# Designing antibody loops against ZNRF1

The surface of ZNRF1 poses a problem of mixed chemistry, because nonpolar side chains lie among charged ones. Covering a nonpolar group releases ordered water, whereas covering a charge is costly unless a polar partner replaces that water. A binder has to reconcile the two.

Our target is this E3 ubiquitin-protein ligase from a protostome, possibly just one domain of it: MAGVRWRVADRAGSYLCNGLKCPICSKLVLPDDIECHLVMCLTRPRISYNEDVLTEDKGECVICFEDLQQGDTIARLPCLCVYHKPCIDQWFDVNRSCPEHPID

The starting binder is an antibody Fv: VH: QVQLQQSGAEVMKPGASVKISCKGTGYSMTTGNIEWVKQRPGHGLERIGEISLRNGETNYNEKFRGKATFTADKSSKTAYMQLSSLTSEDSAVYYCARKKGLLTGYAYWGQGTSVTVSS VL: DVLMTQTPLSLPVSLGDQASISCRSSQSFSELLLKLVLEWYLQKPGQSPKLLIYKASDRASGVPDRFSGSGSGTDFTLKISRVEAEDLGVYYCFQDLGSSSTFGGGTKLEIK

Structure prediction before any mutation:
């Protein structure tokens, strides 16, 4: 609720001047809404992923900012984003959405 | 491996504008935020604001709204801060910083850029 | 108005002593939120700041285990169990809250 209202208003006309950054999803949220938003981020169902072993080097894991290298154990999300398995598992301890595709 | 290289020292006149750069190496500059921090001589650290490299969103501490403007150029892996209408109170070292990952604090810092505004 | 109040402003110690630095947030948010965003930094003379602790108690990579962070409510503490010469400098707490993010005023750890 809170995060959805914020994003719609801001897309229509202006940045949120006093926005607070959610530590979980990095969205800017109004001060009155941040606590509710945090609870929603922490209680969303986890996204299932496919575990695999990377067969060739890829770019960067955007969770840790380190390279995805051949031989790394990876997670492939339904949105097709790829992360180191340990990175996405740690991310999902406190978040429930893809780092690149946050839920509004 | 990750390095943030800042542009060199600047000596400026009151009323001018200055643009400081922060170039990242050793990583892809596709996500995360670049934080900007001010430190006047003999003073503590003061947060200016940040820019998201994913979508260009910015937030500024109230004190710096209208003073600082952030931009970024993904092709050159460089973030910029412009300071406008310089006064002697803008004389400081300016740092850029970036997180090691999305679940950490700011582990990577530039070397600092000294700005001196002389009347 | 957002304030991070650090005490003490100066902390003289002997090498080998335990040191304790306090940081109080003036924000009225929940303890959970305040812990998630609370960080500690050390700045040595002539150097850029260095991350020590994030999420109130998690040590950054390469930080010795003599550093520990804790917190309750709006009050947070950094402890150094045995101060070494390399630990001297100015310590800052920080809450990463977007437009309300601020550093504490700093605590200078120095030799008696």

All structures and outcomes here come from computation, and none has been checked by experiment. Binder residues carry the label VH or VL and are numbered sequentially along each chain, while unlabelled residues belong to the target. Each variant is built on, and compared with, the template: the best design so far.

## CDR-L1 and the Glu35 helix

The first variant is VH Thr31Gly/VL Leu33Met/VL Leu97Phe. VL Leu33 rests against Pro23, Ile34 and Leu38, while VH Thr31 grazes Glu100 and VL Leu97 skims Gly19, Leu20 and Lys21. The combination is predicted to diminish binding. No reliable pose emerges, so the contacts cannot tell us why.

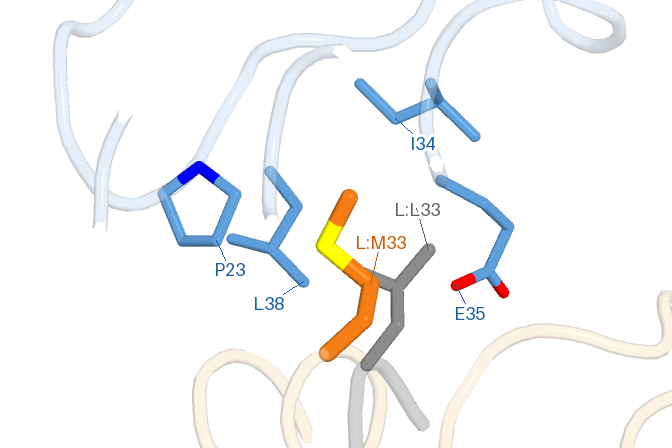
VL Leu33Met beside Pro23, Ile34, Glu35 and Leu38, with the old side chain gray, the new one orange and target residues blue. These views use one predicted model apiece and draw its polar contacts as dashes; the text follows the consensus of the predictions, so the two can differ.

VL Ser30Arg replaces a serine that hydrogen-bonds to Glu35 through both backbone and side chain. It is predicted to be damaging, and the pose becomes uncertain. Arginine complements glutamate in charge, but may be too bulky for this spot.

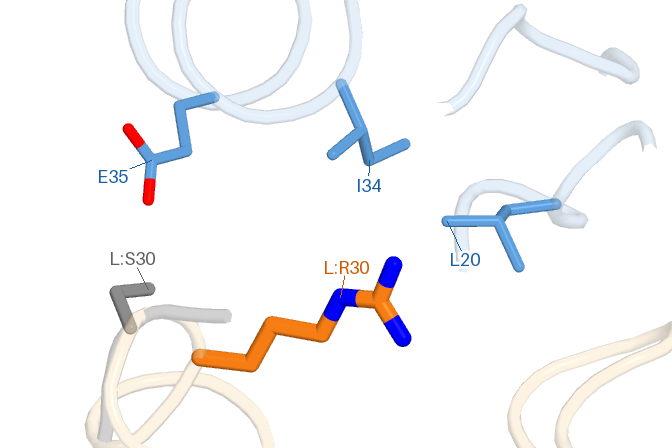
VL Ser30Arg near Leu20, Ile34 and Glu35.

VH Leu102Val/VL Leu33Val/VL Leu97Gly shortens three leucines. VH Leu102 brushes Trp91, and the VL pair have the contacts described above. Binding is predicted to diminish, again without a dependable pose. Lost nonpolar surface may contribute, and the starting design remains the template.

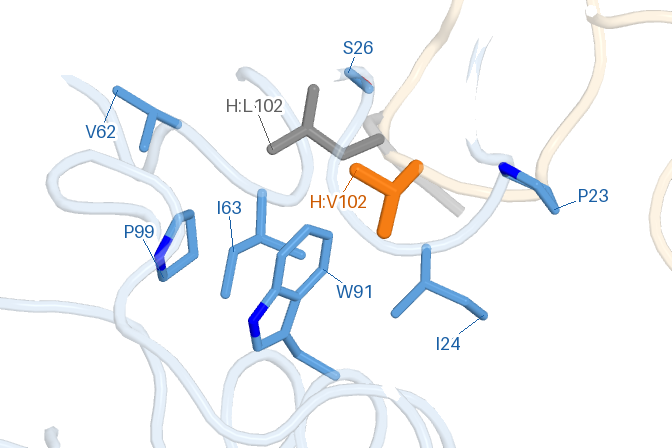
VH Leu102Val overlaid on the template's pose, near Val62, Ile63, Trp91 and Pro99.

Next comes VH Thr31Gly/VH Asn55Tyr/VL Ser30Gly. The threonine grazes Glu100, the asparagine has no stable partner, and the serine bonds to Glu35. This set is predicted to boost binding and becomes the template.

In a shifted pose, the backbone of VH Gly31 bonds to Glu60, while VH Tyr55 finds no steady contact. VL Gly30 only skims Glu35, which now accepts backbone hydrogen bonds from VL Glu31 and VL Leu32. Lys21 loses its salt bridge to VH Glu50, but also escapes the like charge of VH Lys99. The glycines may let the loops settle differently, though no mutation can be credited alone.

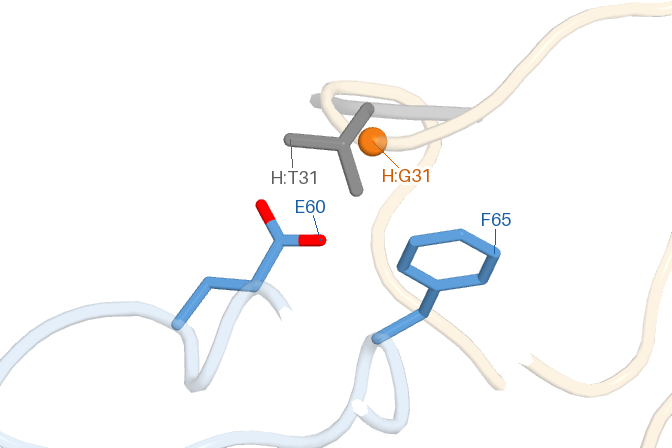
VH Thr31Gly near Glu60 and Phe65, with the old binder overlaid on the new pose.

VH Arg98Phe/VL Leu32Phe/VL Ser99Leu adds nonpolar bulk. VL Leu32 lies against Glu35 and Leu38, VH Arg98 brushes Phe65, and VL Ser99 grazes Gly3 and Arg5. The result is predicted to be severely damaging. With no trustworthy pose, the cause stays open.

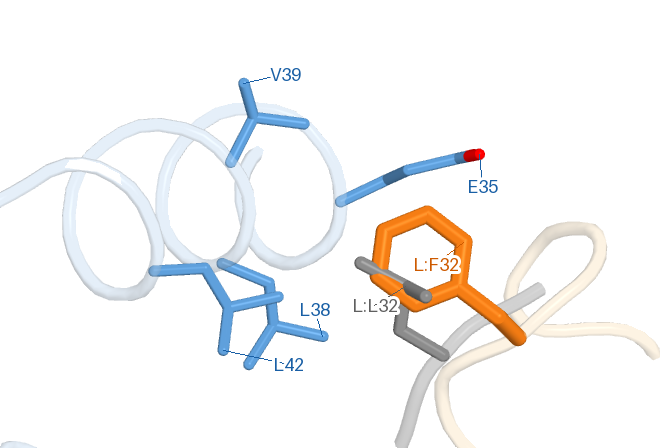
VL Leu32Phe beside Glu35, Leu38, Val39 and Leu42.

VL Val37Leu lengthens a side chain that sits on Pro23. This mutation is predicted to be advantageous and is carried forward. Leucine keeps Pro23 and also reaches Met1. As the pose adjusts, VL Gln27 meets Leu20, VL Phe29 regains contact with Ile34, and VL Ser28 bonds to Glu35 in place of the two backbone donors. The benefit probably reflects this reseating of CDR-L1 as well as the added reach.

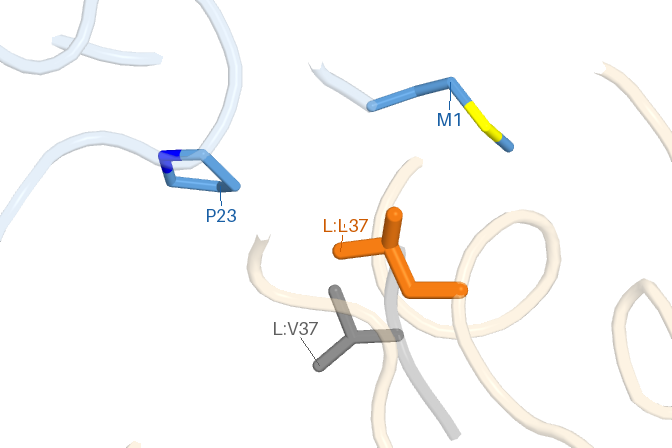
VL Val37Leu with Met1 and Pro23.

## The VH loops at Glu60 and Glu100

In VH Thr30Asn/VH Asn33Val/VH Arg98Tyr, the threonine being replaced bonds to Glu60 through backbone and side chain. VH Asn33 has no steady partner, and VH Arg98 lies against Phe65. The variant is predicted to diminish binding sharply and gives no reliable pose. Both variants with an aromatic at VH 98 fare badly, which hints at a preference for arginine without isolating it.

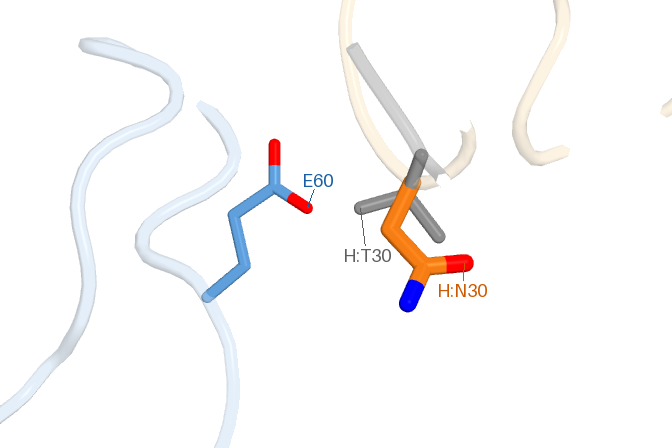
VH Thr30Asn overlaid on the template's pose, near Glu60.

Consider VH Tyr55Phe/VL Leu37Tyr/VL Ser100Arg. In this template VH Tyr55 hydrogen-bonds to Glu100, VL Leu37 covers Met1 and Pro23, and VL Ser100 grazes Lys21. These changes are predicted to be highly damaging. Lacking a hydroxyl, VH Phe55 merely brushes Glu100. VL Tyr37 only skims Val94, VL Arg100 finds no partner, and the shifted pose breaks the bond from VL Ser28 to Glu35. Losses on both chains probably add up.

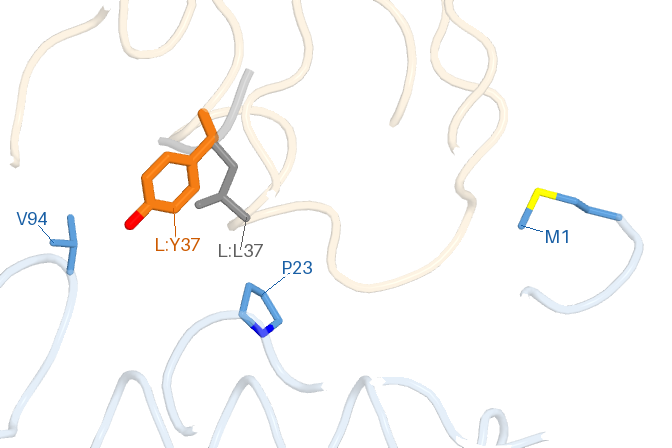
VL Leu37Tyr with Met1, Pro23 and Val94.

VH Arg54Gln/VH Tyr55Asp/VH Gly101Leu alters the arginine that forms a salt bridge with Glu100, the tyrosine bonded to it, and a glycine lightly touching Ile63, Cys64 and Phe65. Binding is predicted to diminish greatly, and no pose can be trusted. Removing a positive charge and adding a negative one beside a glutamate is a plausible cause, as is crowding by the leucine.

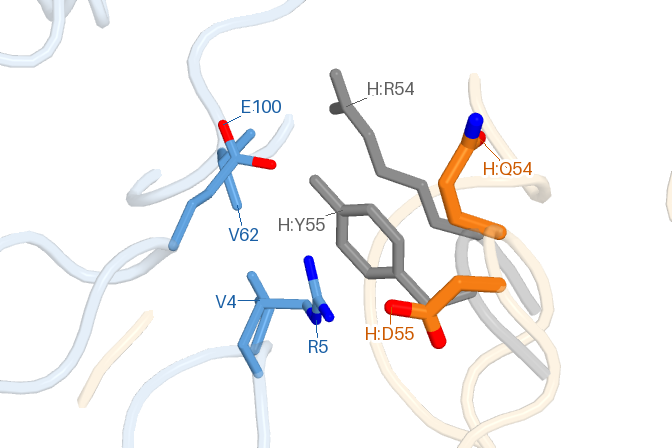
VH Arg54Gln/VH Tyr55Asp overlaid on the template's pose, near Val4, Arg5, Val62 and Glu100.

## The VL loops around Pro23, Ile34 and Leu38

VL Phe29Val swaps out a ring that spans Pro23, Ile34 and Leu38. On its own, this is predicted to be damaging. The binder adopts a different pose, with the valine against Pro31. A short branched side chain probably cannot cover the patch that the ring does.

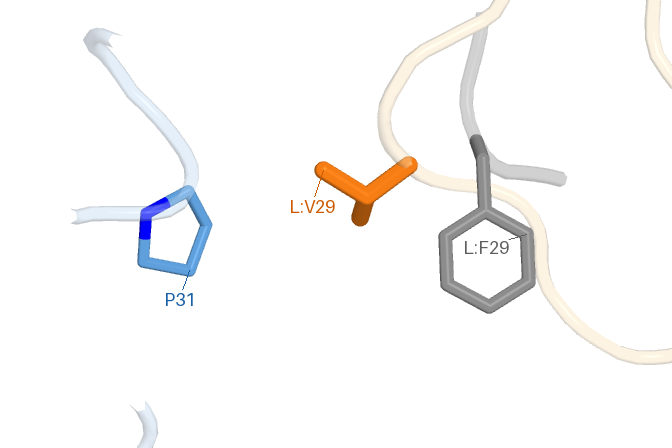
VL Phe29Val near Pro31, with the old binder overlaid on the new pose.

VL Gly98Ala adds one methyl group to a residue that just grazes Trp6. It is predicted to diminish binding drastically. Alanine makes no steady contact, and VL Leu37 loses Pro23. Those small changes hardly explain so large an effect, so CDR-L3 may need a backbone shape that glycine adopts more easily.

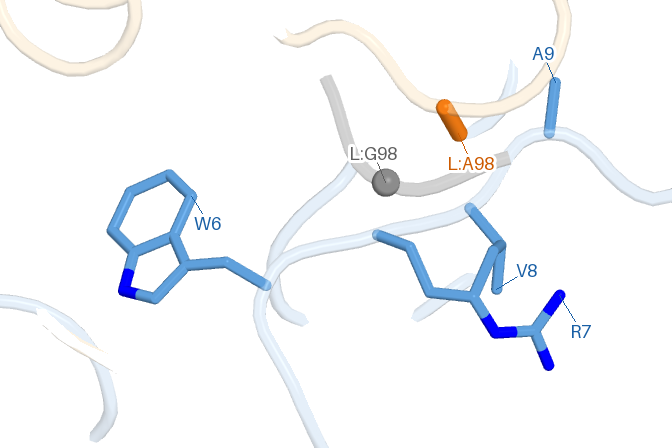
VL Gly98Ala near Trp6, Arg7, Val8 and Ala9.

VH Thr30Leu/VL Ser28Asp/VL Gly98Asp changes that same glycine, along with the threonine bonded to Glu60 and the serine bonded to Glu35. The trio is predicted to be damaging, so the template stands. In the shifted pose, VH Leu30 reaches Ile63 and Trp91, VL Asp98 lies against Lys21, and VL Asp28 has no steady partner. Glu35 recovers its backbone bonds from VL Glu31 and VL Leu32, but both CDR-H2 links to Glu100 vanish, as does the contact of VH Leu102 with Phe65. The new contacts apparently fail to repay these losses.

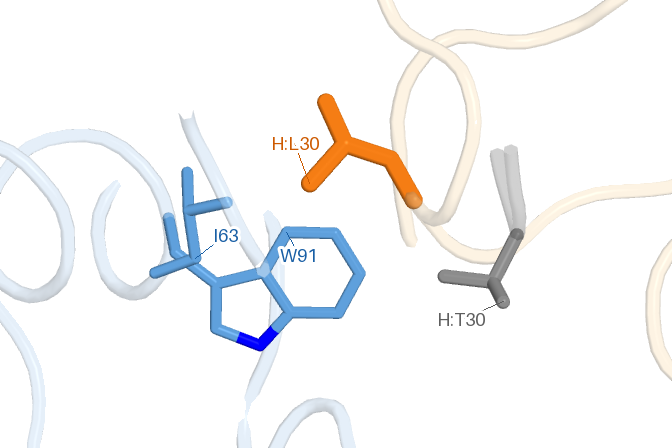
VH Thr30Leu near Ile63 and Trp91, with the old binder overlaid on the new pose.

Now take VL Glu31Asp/VL Leu33Met/VL Leu97Phe. Here VL Glu31 has no stable contact, VL Leu33 touches Ile24 and Leu38, and VL Leu97 rests on Pro23. The set is predicted to boost binding, and all three mutations enter the template.

VL Phe97 spans Pro23, Ile34 and Leu38, while VL Asp31 and VL Met33 make no steady contact. VL Leu32 gains Leu38, Leu42 and Val94, although VL Leu37 leaves Pro23. Broader nonpolar coverage is the likely reason. Two of these mutations also appear in the first variant, with the opposite outcome, so their value seems to depend on the surrounding sequence and pose.

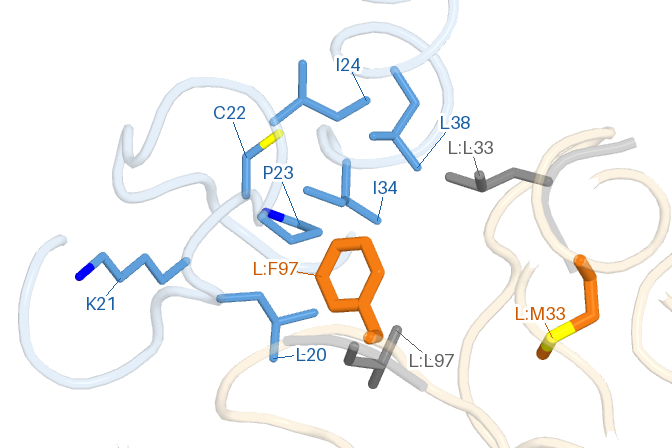
VL Leu97Phe/VL Leu33Met near Pro23, Ile24, Ile34 and Leu38.

## The Phe65 and Leu42 surfaces

VH Gly31Tyr/VL Gly30Ala/VL Leu32Phe enlarges three residues. VH Gly31 skims Glu60, Val62 and Phe65, VL Gly30 grazes Glu35, and VL Leu32 lies on Leu38, Leu42 and Val94. The variant is predicted to be very damaging. VH Tyr31 does settle on Val62 and Phe65, VL Ala30 brushes Glu35 and Leu38, and VL Phe32 trades Val94 for Val39. However, the pose moves and VL Gln27 loses Leu20 and Pro31, including a hydrogen bond. Added bulk may win local contacts at the expense of the overall fit.

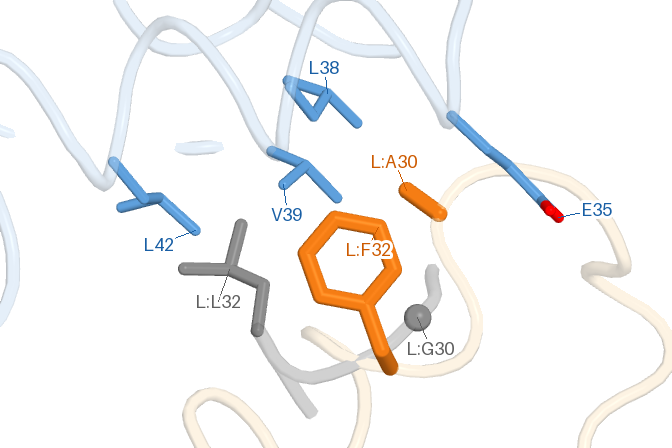
VL Leu32Phe/VL Gly30Ala near Glu35, Leu38, Val39 and Leu42, with the old binder overlaid on the new pose.

VH Leu102Tyr replaces a leucine that now nestles among Val62, Ile63, Phe65 and Trp91, with a backbone hydrogen bond to Ile63. This single change is predicted to diminish binding steeply, leaving no credible pose. The site probably suits leucine's shape and has little room for a rigid ring with a hydroxyl.

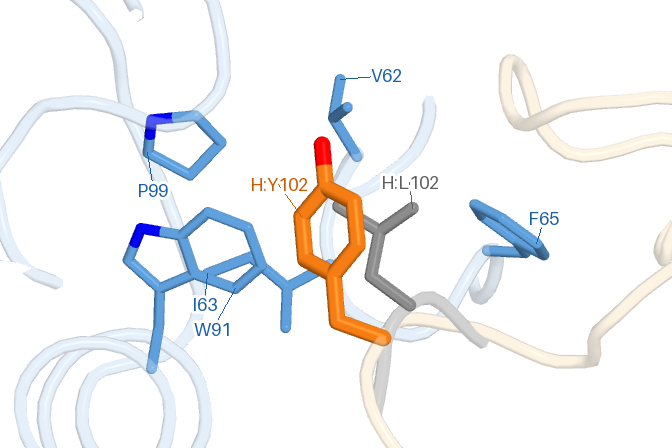
VH Leu102Tyr overlaid on the template's pose, among Val62, Ile63, Phe65, Trp91 and Pro99.

## CDR-L3 and its neighbours

VH Arg54Lys/VH Lys99Ala/VL Phe97Ile changes the salt-bridge partner of Glu100, a lysine grazing Phe65, and the ring across Pro23, Ile34 and Leu38. Together they are predicted to be damaging. VH Lys54 keeps the bridge and VH Ala99 still grazes Phe65, but VL Ile97 only brushes Pro23. As the pose shifts, VL Met33 moves onto Ile24 and Leu38, and VL Leu32 loses Leu38 and Val94. This points to the missing ring as the likeliest cause.

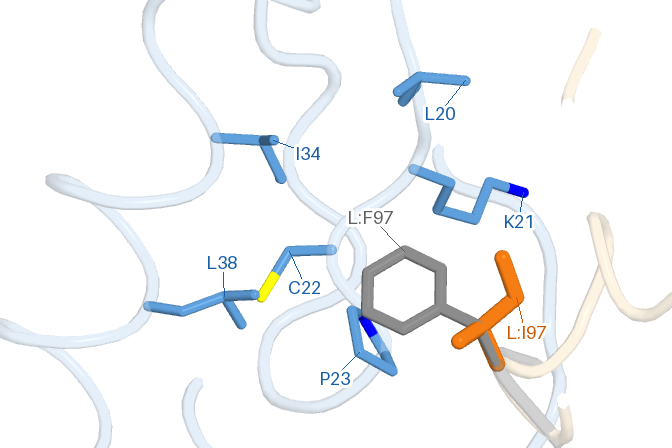
VL Phe97Ile near Pro23, Ile34 and Leu38.

VH Gly31Phe/VL Leu37Tyr/VL Phe97Leu exchanges the same ring, the glycine beside Glu60, Val62 and Phe65, and a leucine that currently lacks a steady contact. Binding is predicted to diminish. In a shifted pose, VH Phe31 lies on Val62 and Phe65, and VL Tyr37 skims Val94. VL Leu97 holds only Pro23, and VL Leu32 loses all three partners. Packing gained on VH seemingly cannot offset packing lost on VL.

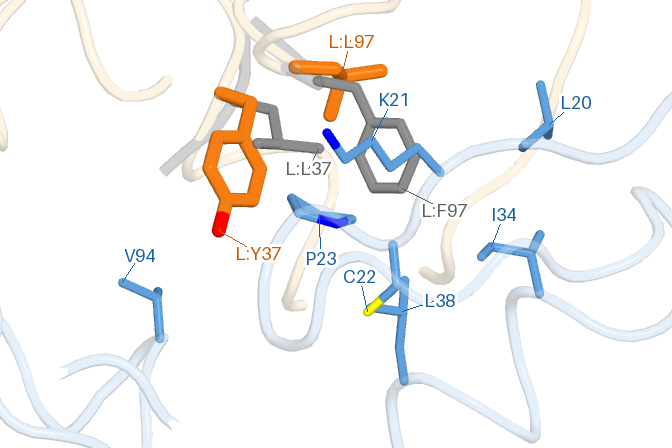
VL Phe97Leu/VL Leu37Tyr near Pro23, Ile34, Leu38 and Val94.

VH Thr30Phe/VL Gln27Met/VL Phe97Val again replaces the ring. It also changes a threonine now just grazing Glu60, and a glutamine that touches Leu20, Pro31 and Ile34 while bonding to the backbone of Pro31. This combination is predicted to be damaging. VH Phe30 finds no partner, VL Met27 keeps Leu20 and Pro31 without the bond, and VL Val97 merely skims Lys21 and Pro23. In all three variants that remove the ring, VL Leu32 loses Leu38 and Val94, suggesting that VL Phe97 helps position CDR-L1.

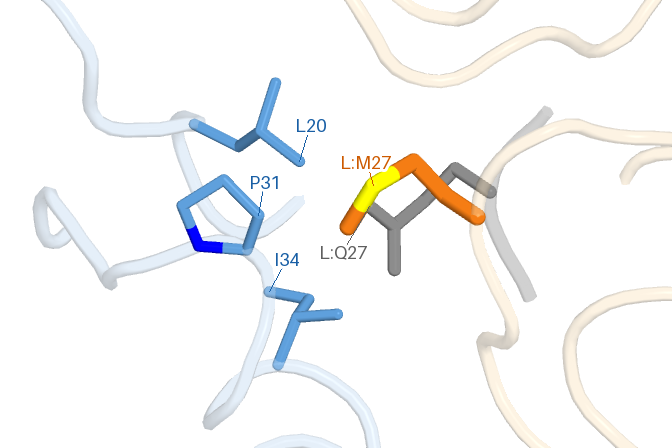
VL Gln27Met with Leu20, Pro31 and Ile34.

## The whole interface

The best design carries VH Thr31Gly/VH Asn55Tyr and VL Ser30Gly/VL Glu31Asp/VL Leu33Met/VL Val37Leu/VL Leu97Phe. Its interface is modelled with confidence, and it is predicted to bind far better than the start.

Its sequence is: VH: QVQLQQSGAEVMKPGASVKISCKGTGYSMTGGNIEWVKQRPGHGLERIGEISLRYGETNYNEKFRGKATFTADKSSKTAYMQLSSLTSEDSAVYYCARKKGLLTGYAYWGQGTSVTVSS VL: DVLMTQTPLSLPVSLGDQASISCRSSQSFGDLMLKLLLEWYLQKPGQSPKLLIYKASDRASGVPDRFSGSGSGTDFTLKISRVEAEDLGVYYCFQDFGSSSTFGGGTKLEIK

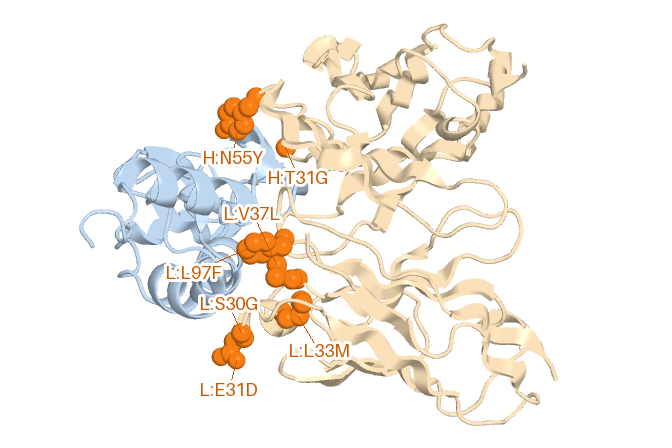
The final complex, with the target pale blue, the binder pale orange and side chains that differ from the start as orange spheres.

The predictions favor a binder that covers two nonpolar patches. The first, formed by Leu20, Pro23, Ile34 and Leu38, suits aromatic rings at VL 29 and VL 97, with VL Leu32 and VL Leu36 extending coverage toward Leu42 and Val94. The second, formed by Val62, Ile63, Phe65 and Trp91, suits leucine at VH 102, flanked by VH Leu103 and VH Arg98.

Around these patches, the favored design supplies polar partners: a positive charge at VH 54 and a tyrosine hydroxyl at VH 55 for Glu100, VH Tyr27 for Asp67, VL Ser28 for Glu35, and VL Gln27 for the backbone of Pro31.

The predictions also favor keeping glycine at VL 98 and, less certainly, at VL 30 and VH 31. They argue against tyrosine at VH 102 and against shrinking either VL ring. On the weaker evidence of combined mutations, they disfavor acidic residues facing the target's glutamates, and aromatics at VH 98, VL 32 or VL 37.